Researcher: The target is a BON domain-containing protein from Pirellulaceae: MNRNLQSIEFRVKSSLTRVGCVDLIVTDFGDGDVEIAGHVDSYNDRVLAITVTRALPGVRRITDSMRH

The starting nanobody is: QVQLVETGGGLVQAGGSLRLSCAASGRLSSDYAMAWFRQAPGTEREFVALIYRDGNTLYADSVKGRFVISRDNDKNMAYLQMNSLKSEDTAIYYCGALRLRYDSGSTIRVNFDYWGQGTQVTVSS

Computed backbone of the complex, before any changes:
């Protein structure tokens, strides 16, 4: 499937799943503004989620609403 | 200004090994983490591994136990040892330097200040 046919929300969540960051909620506010919410087990998992998301084309701003 | 250059890519048989190197051509402050990402045609850029300034590491699940990231701060180098290679590992591998910043209120900010141009890894079956 061509990545140009998928929402930024889907692309972020797919990338997070591939690195083992499951149970996170991704919300796309438009213009590259995304929120990541949900539960993380560790500070390192939080860092990983933000790092993976920040590296994706089209992501401009991340609001971190994750809880430990 | 810093430029990152990846080397060590190439063609390898499945089950084989490669070691990628990432050289910084300028000064990186000690607060940079180093990461490897990869991208195959038609896919998103995918996280592979990250090494913090203190030597602590994170890996994508798909490479755990097979890949080892390391760094040599004296030489401004980061390395990715790739073992037990699979055809699914075929991609262009990119080295990145990023700063991790702690804001008040426990917010983490990540900035990728520098990226390399990539090195091709092709794993044949």
């Amino acid at each position: 499937m061509n990545r140009n046919l998928q929402s930024i929300e889907f692309r972020v969540k797919s990338s997070l799943t591939r690195v083992g960051c499951v149970d996170l909620i991704v919300t796309d506010f438009g213009d590259g503004d995304v929120e990541i919410a949900g539960h993380v087990d560790s500070y390192n998992d939080r860092v990983l989620a933000i790092t993976v998301t920040r590296a994706l084309p089209g992501v401009r701003r991340i609001t971190d609403s994750m809880r430990h | 200004q810093v430029q990152l250059v990846e080397t060590g890519g190439g063609l390898v048989q499945a089950g084989g090994s490669l070691r990628l190197s990432c050289a910084a051509s300028g000064r990186l402050s000690s607060d940079y983490a180093m990461a490897w990402f990869r991208q195959a045609p038609g896919t998103e850029r995918e996280f592979v591994a990250l090494i913090y300034r203190d030597g602590n590491t994170l890996y994508a699940d798909s490479v755990k136990g097979r890949f080892v990231i390391s760094r040599d701060n004296d030489k401004n180098m980061a390395y990715l040892q790739m073992n037990s290679l699979k055809s699914e590992d075929t991609a262009i591998y990119y080295c990145g330097a990023l700063r991790l910043r702690y804001d008040s209120g426990s917010t983490i900010r990540v900035n990728f200040d520098y990226w390399g141009q990539g090195t091709q890894v092709t794993v044949s079956s």

How does it sit?

Modeller: Structures and outcomes here are all computed, not measured. Numbering is sequential along each chain, not an antibody scheme.

The nanobody lies against a helical surface. Its CDR3 residues L100, I108, V110 and F112 cover target R46, V47, I50, T51, R54 and A55. In CDR2, Y52 meets target V47, and L58 meets target N44 and L48. Framework F37 and F47 add hydrophobic contacts, while E44 forms a salt bridge with target R11.

Researcher: Is the L100N, I108V, F112L variant a tighter or looser binder than the start?

Modeller: Looser, by prediction. The original side chains cover the target helix from R46 to A55, and the variant has no reliable pose. Less hydrophobic bulk may be responsible, but no single mutation can be blamed.

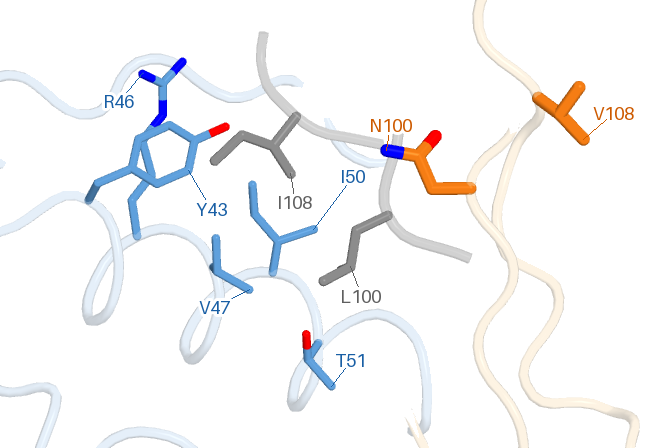
I108V and L100N overlaid on the earlier pose near target Y43, R46, V47, I50 and T51, with old side chains gray, new ones orange and target residues blue. Throughout, dashed lines are the polar contacts of just the one model drawn; the text follows the consensus of the predictions, so the two can differ.

Researcher: Does S106G bind more tightly than the start?

Modeller: Yes, it is predicted to, and it becomes the incumbent. Serine's backbone hydrogen bond to target R46 gives way to a glancing contact, while binder A60 gains target V19. Glycine's flexibility may let the nanobody settle better.

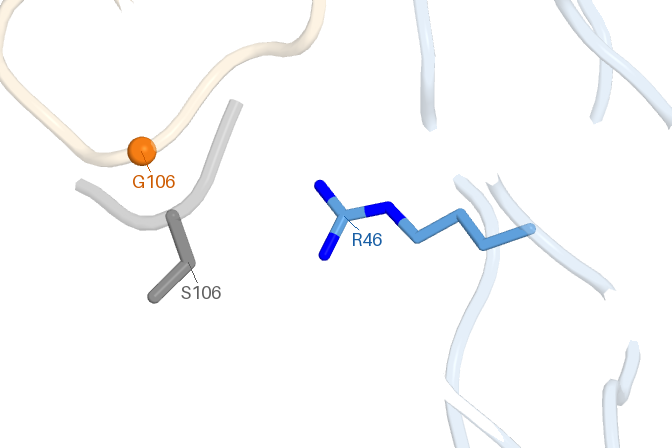
S106G beside target R46.

Researcher: Claim: L100H with F112V binds better than the incumbent. Agree or disagree?

Modeller: Disagree; predicted binding is worse. L100 rests on target V47 and F112 on target R54 and A55, whereas the variant cannot be placed confidently. Polar histidine, small valine or both may cover those patches poorly.

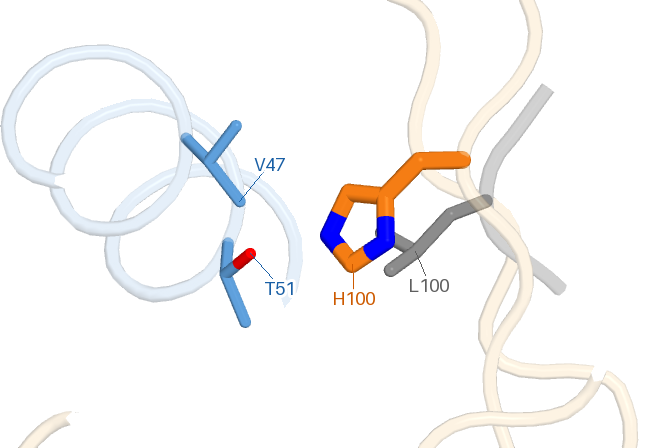
L100H with target V47 and T51.

Researcher: Does Y59H with L100S raise, lower or preserve binding?

Modeller: It lowers predicted binding. Binder Y59 only grazes target L48, L100 covers target V47, and no dependable pose survives the change. Every polar replacement at 100 has now lost, suggesting a hydrophobic preference, though none comes alone.

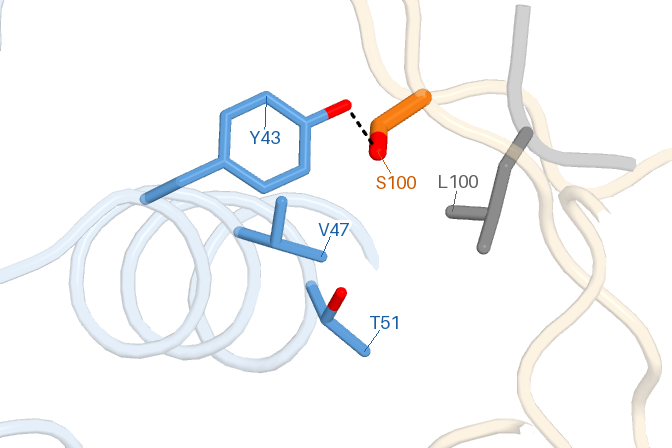
L100S with target Y43, V47 and T51.

Researcher: Is the Y52F, L100I, V110I variant tighter or looser?

Modeller: Tighter in the prediction, so all three carry forward. Without the hydroxyl, F52 settles onto target V47, which tyrosine only brushes, while I100 eases away from it. I110 keeps target I50, T51 and a backbone hydrogen bond to R54, trading packing against R54 for V47. Better hydrophobic coverage of V47 could explain the joint gain.

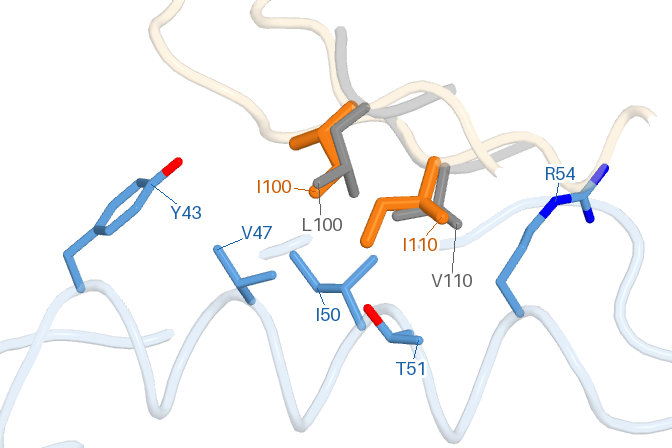
V110I and L100I among target Y43, V47, I50, T51 and R54.

Researcher: Does I108V with F112I bind more tightly than that incumbent?

Modeller: Yes, as modelled, and both are kept. V108 retains target R46 and I50 but releases Y43; I112 retains target R54 and A55 but releases T51. Binder F47 and L98 now reach T51, and binder T107 reaches target D64. The smaller side chains may let their neighbours close in.

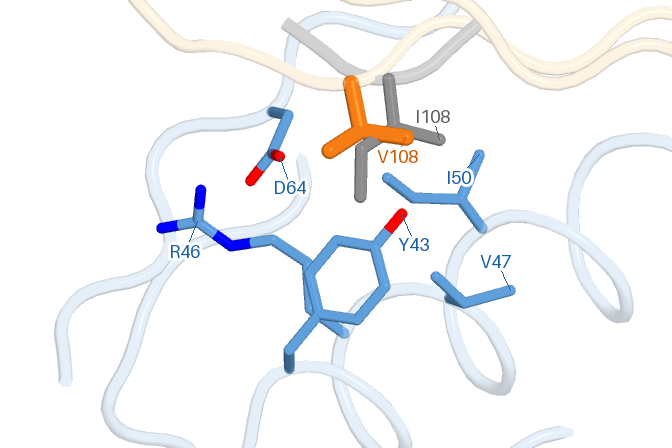
I108V with target Y43, R46, V47, I50 and D64.

Researcher: Suppose I claim L98F with G106R is a better binder.

Modeller: I disagree; it is predicted to bind worse. F98 still meets target T51, while R106 exchanges glycine's faint contact with target R46 for packing and a backbone hydrogen bond with D64. The pose shifts: CDR2 gains contacts, but binder E44 loses target L56 and binder F47 loses target T51 and V52. Those framework losses may outweigh the gains.

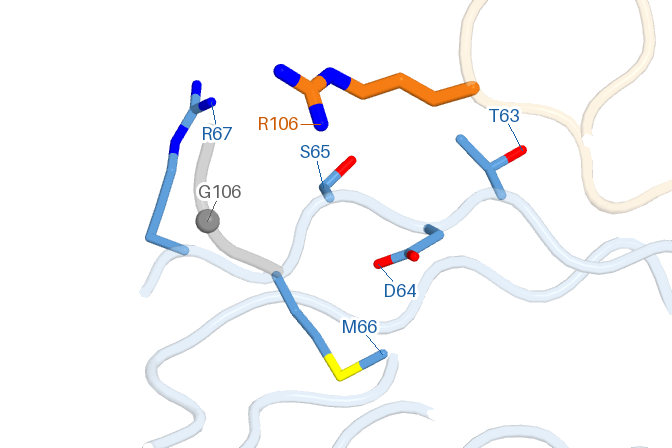
G106R near target T63 through R67, with the old binder overlaid on the new pose.

Researcher: What do N56Y, L58F and V108I together do to binding?

Modeller: They lower it sharply in the prediction. In the incumbent, N56 skims target N44, L58 lies against target N44 and L48, and V108 against target R46 and I50. All three grow and the pose becomes uncertain, possibly through crowding.

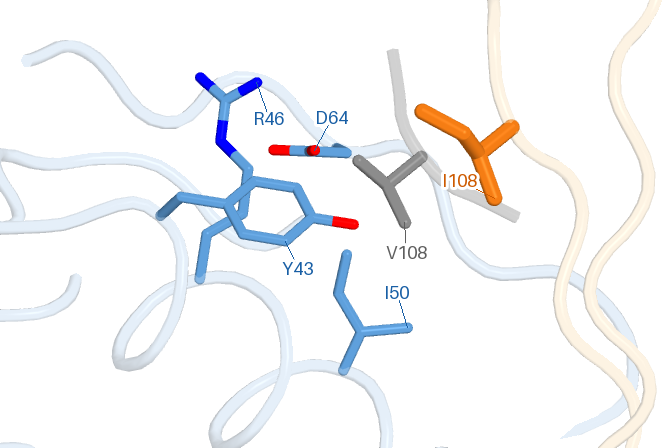
V108I overlaid on the earlier pose near target Y43, R46, I50 and D64.

Researcher: Is L50D with I110T tighter or looser?

Modeller: Far looser, as computed. D50, like leucine, only grazes target T51. In a shifted pose, T110 abandons target V47, I50 and T51 for I62 and a hydrogen bond to the R60 backbone. Added charge and polarity probably suit this largely nonpolar patch badly.

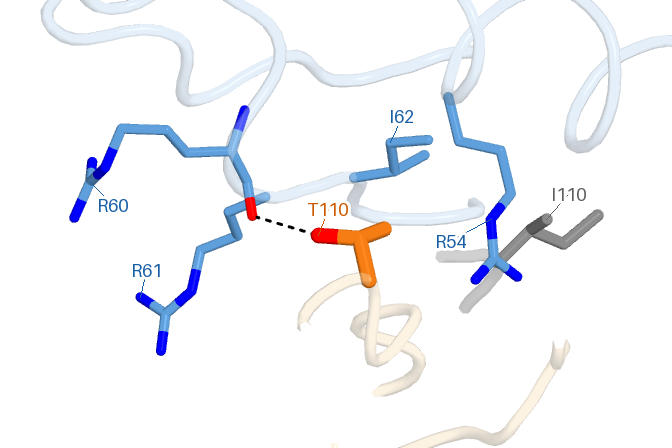
I110T near target R54, R60, R61 and I62, with the old binder overlaid on the new pose.

Researcher: Does I112M bind more tightly than the incumbent?

Modeller: No, far less tightly by prediction. Both side chains lie against target R54 and A55, so the contacts do not explain the drop.

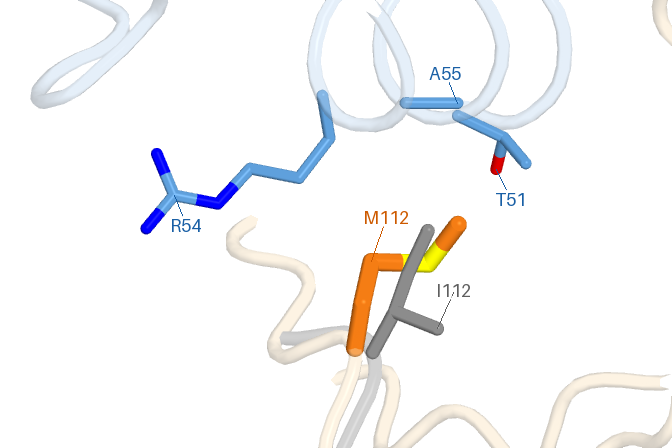
I112M with target T51, R54 and A55.

Researcher: Claim: L58I is a better binder. Agree or disagree?

Modeller: Agree; it is predicted to bind better and becomes the incumbent. I58 keeps target N44 and L48 and adds V47, perhaps because branching nearer the backbone fits this surface. Binder F52 gains target Y43 and binder N56 hydrogen-bonds to target N44, although I110 loses its backbone bond to target R54.

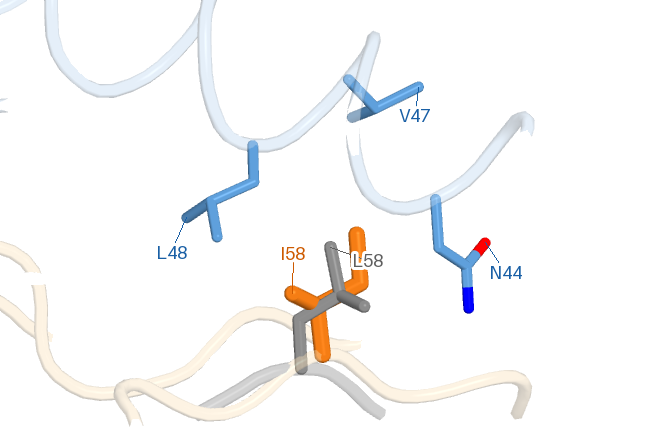
L58I with target N44, V47 and L48.

Researcher: Does T107G raise, lower or preserve binding?

Modeller: It roughly preserves predicted binding, so the incumbent stays. Threonine leans on target D64, whereas glycine only brushes D64 and R46, suggesting that this packing contributes little.

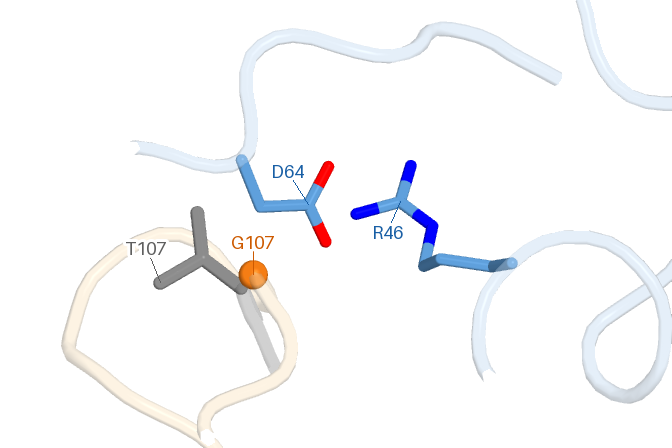
T107G with target R46 and D64.

Researcher: Is T107S with I110L tighter or looser?

Modeller: Far looser, as modelled. S107 makes only faint contact with target T63 and D64. L110 keeps target I50 but swaps V47 and T51 for R54, and the pose shifts, costing framework contacts. Position 110 may need isoleucine's or valine's shape, though this pair does not isolate it.

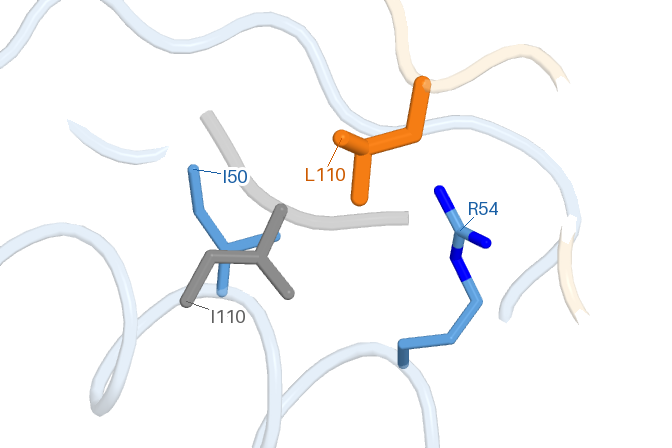
I110L near target I50 and R54, with the old binder overlaid on the new pose.

Researcher: Does N56P with Y102F bind more tightly?

Modeller: No, it is expected to bind less tightly. P56 loses the hydrogen bond to target N44 and has no stable contact. F102 still rests on target Y43 but lacks tyrosine's hydrogen bond to it. Either lost bond could matter, as could proline's rigidity.

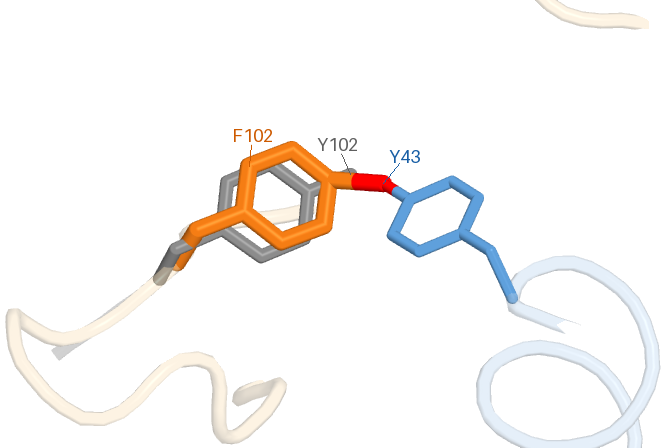
Y102F beside target Y43.

Researcher: Would you agree that T57G with I112L binds better?

Modeller: No; predicted binding is far worse. G57 loses a light contact with target N44. L112 keeps target R54 and A55, but binder W115 loses A55. Together with I112M, this suggests shape matters at 112, though glycine may also unsettle CDR2.

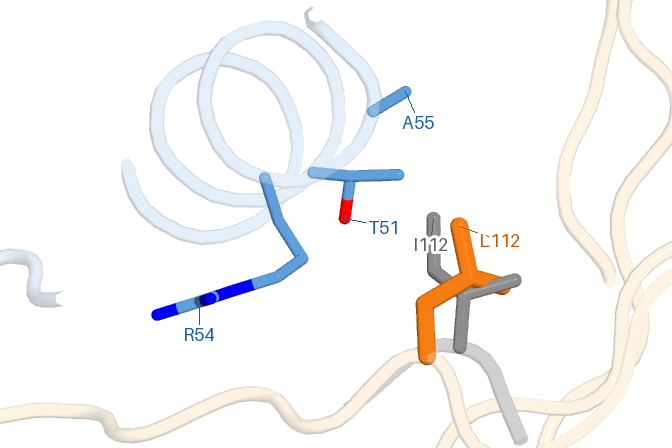
I112L with target T51, R54 and A55.

Researcher: What does L50V do to binding?

Modeller: It greatly lowers predicted binding. Binder L50 only skims target V47 and T51, yet valine leaves no trustworthy pose. Such light contacts do not explain that; leucine may support neighbouring binder side chains.

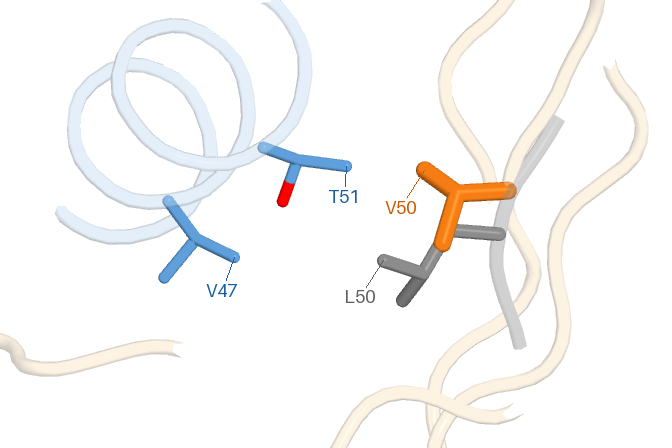
L50V with target V47 and T51.

Researcher: Is Y102E with T107G tighter or looser?

Modeller: Tighter by prediction, and both are kept. E102 preserves the packing and hydrogen bond with target Y43, G107 eases off target D64, and binder I100 gains packing against target V47. Since T107G alone is about neutral, the gain probably comes from Y102E or the combination. Glutamate may be a better hydrogen-bond partner for Y43.

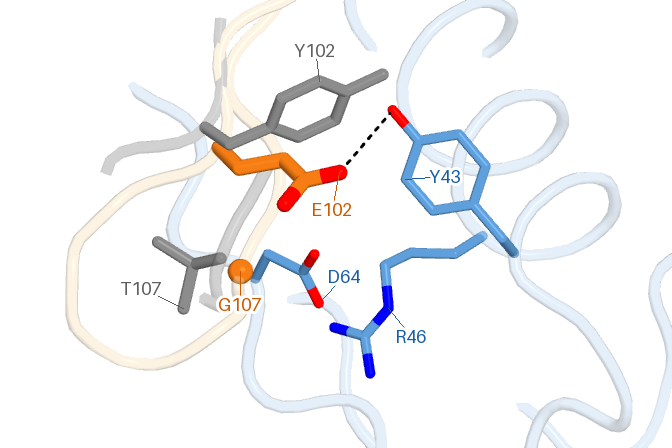
Y102E and T107G with target Y43, R46 and D64.

Researcher: Which design is best overall?

Modeller: The one carrying Y52F, L58I, L100I, Y102E, S106G, T107G, I108V, V110I and F112I. It has a confidently modelled interface and is predicted to bind far better than the start: QVQLVETGGGLVQAGGSLRLSCAASGRLSSDYAMAWFRQAPGTEREFVALIFRDGNTIYADSVKGRFVISRDNDKNMAYLQMNSLKSEDTAIYYCGALRIREDSGGGVRINIDYWGQGTQVTVSS

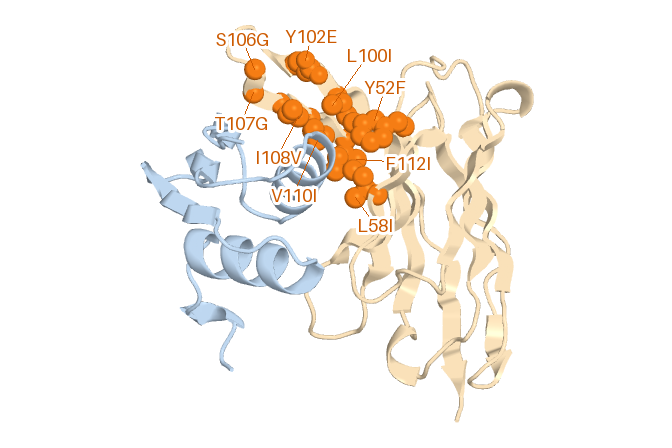
The final complex, with the target pale blue, the binder pale orange and mutated side chains as orange spheres.

Researcher: What does this target want from a binder?

Modeller: The predictions favor closely fitted hydrophobic coverage of the target helix around V47, L48, I50, T51 and A55. On the binder, that means phenylalanine at 52, isoleucine at 58, 100, 110 and 112, and valine at 108, supported by F37, F47, L98 and W115, with leucine retained at 50. Several of these preferences rest on combined mutations.

Around that core, they favor hydrogen bonds from binder N56 to target N44 and binder E102 to target Y43, and glycine at 106, with glycine also tolerated at 107. Framework E44 and E46 supply salt bridges to target R11 and R18.

They disfavor variants with polar residues at binder 50, 100 or 110, or extra bulk around 56 and 58 or at 98 and 106. Even conservative swaps deserve caution: L50V and I112M each sharply weaken predicted binding on their own.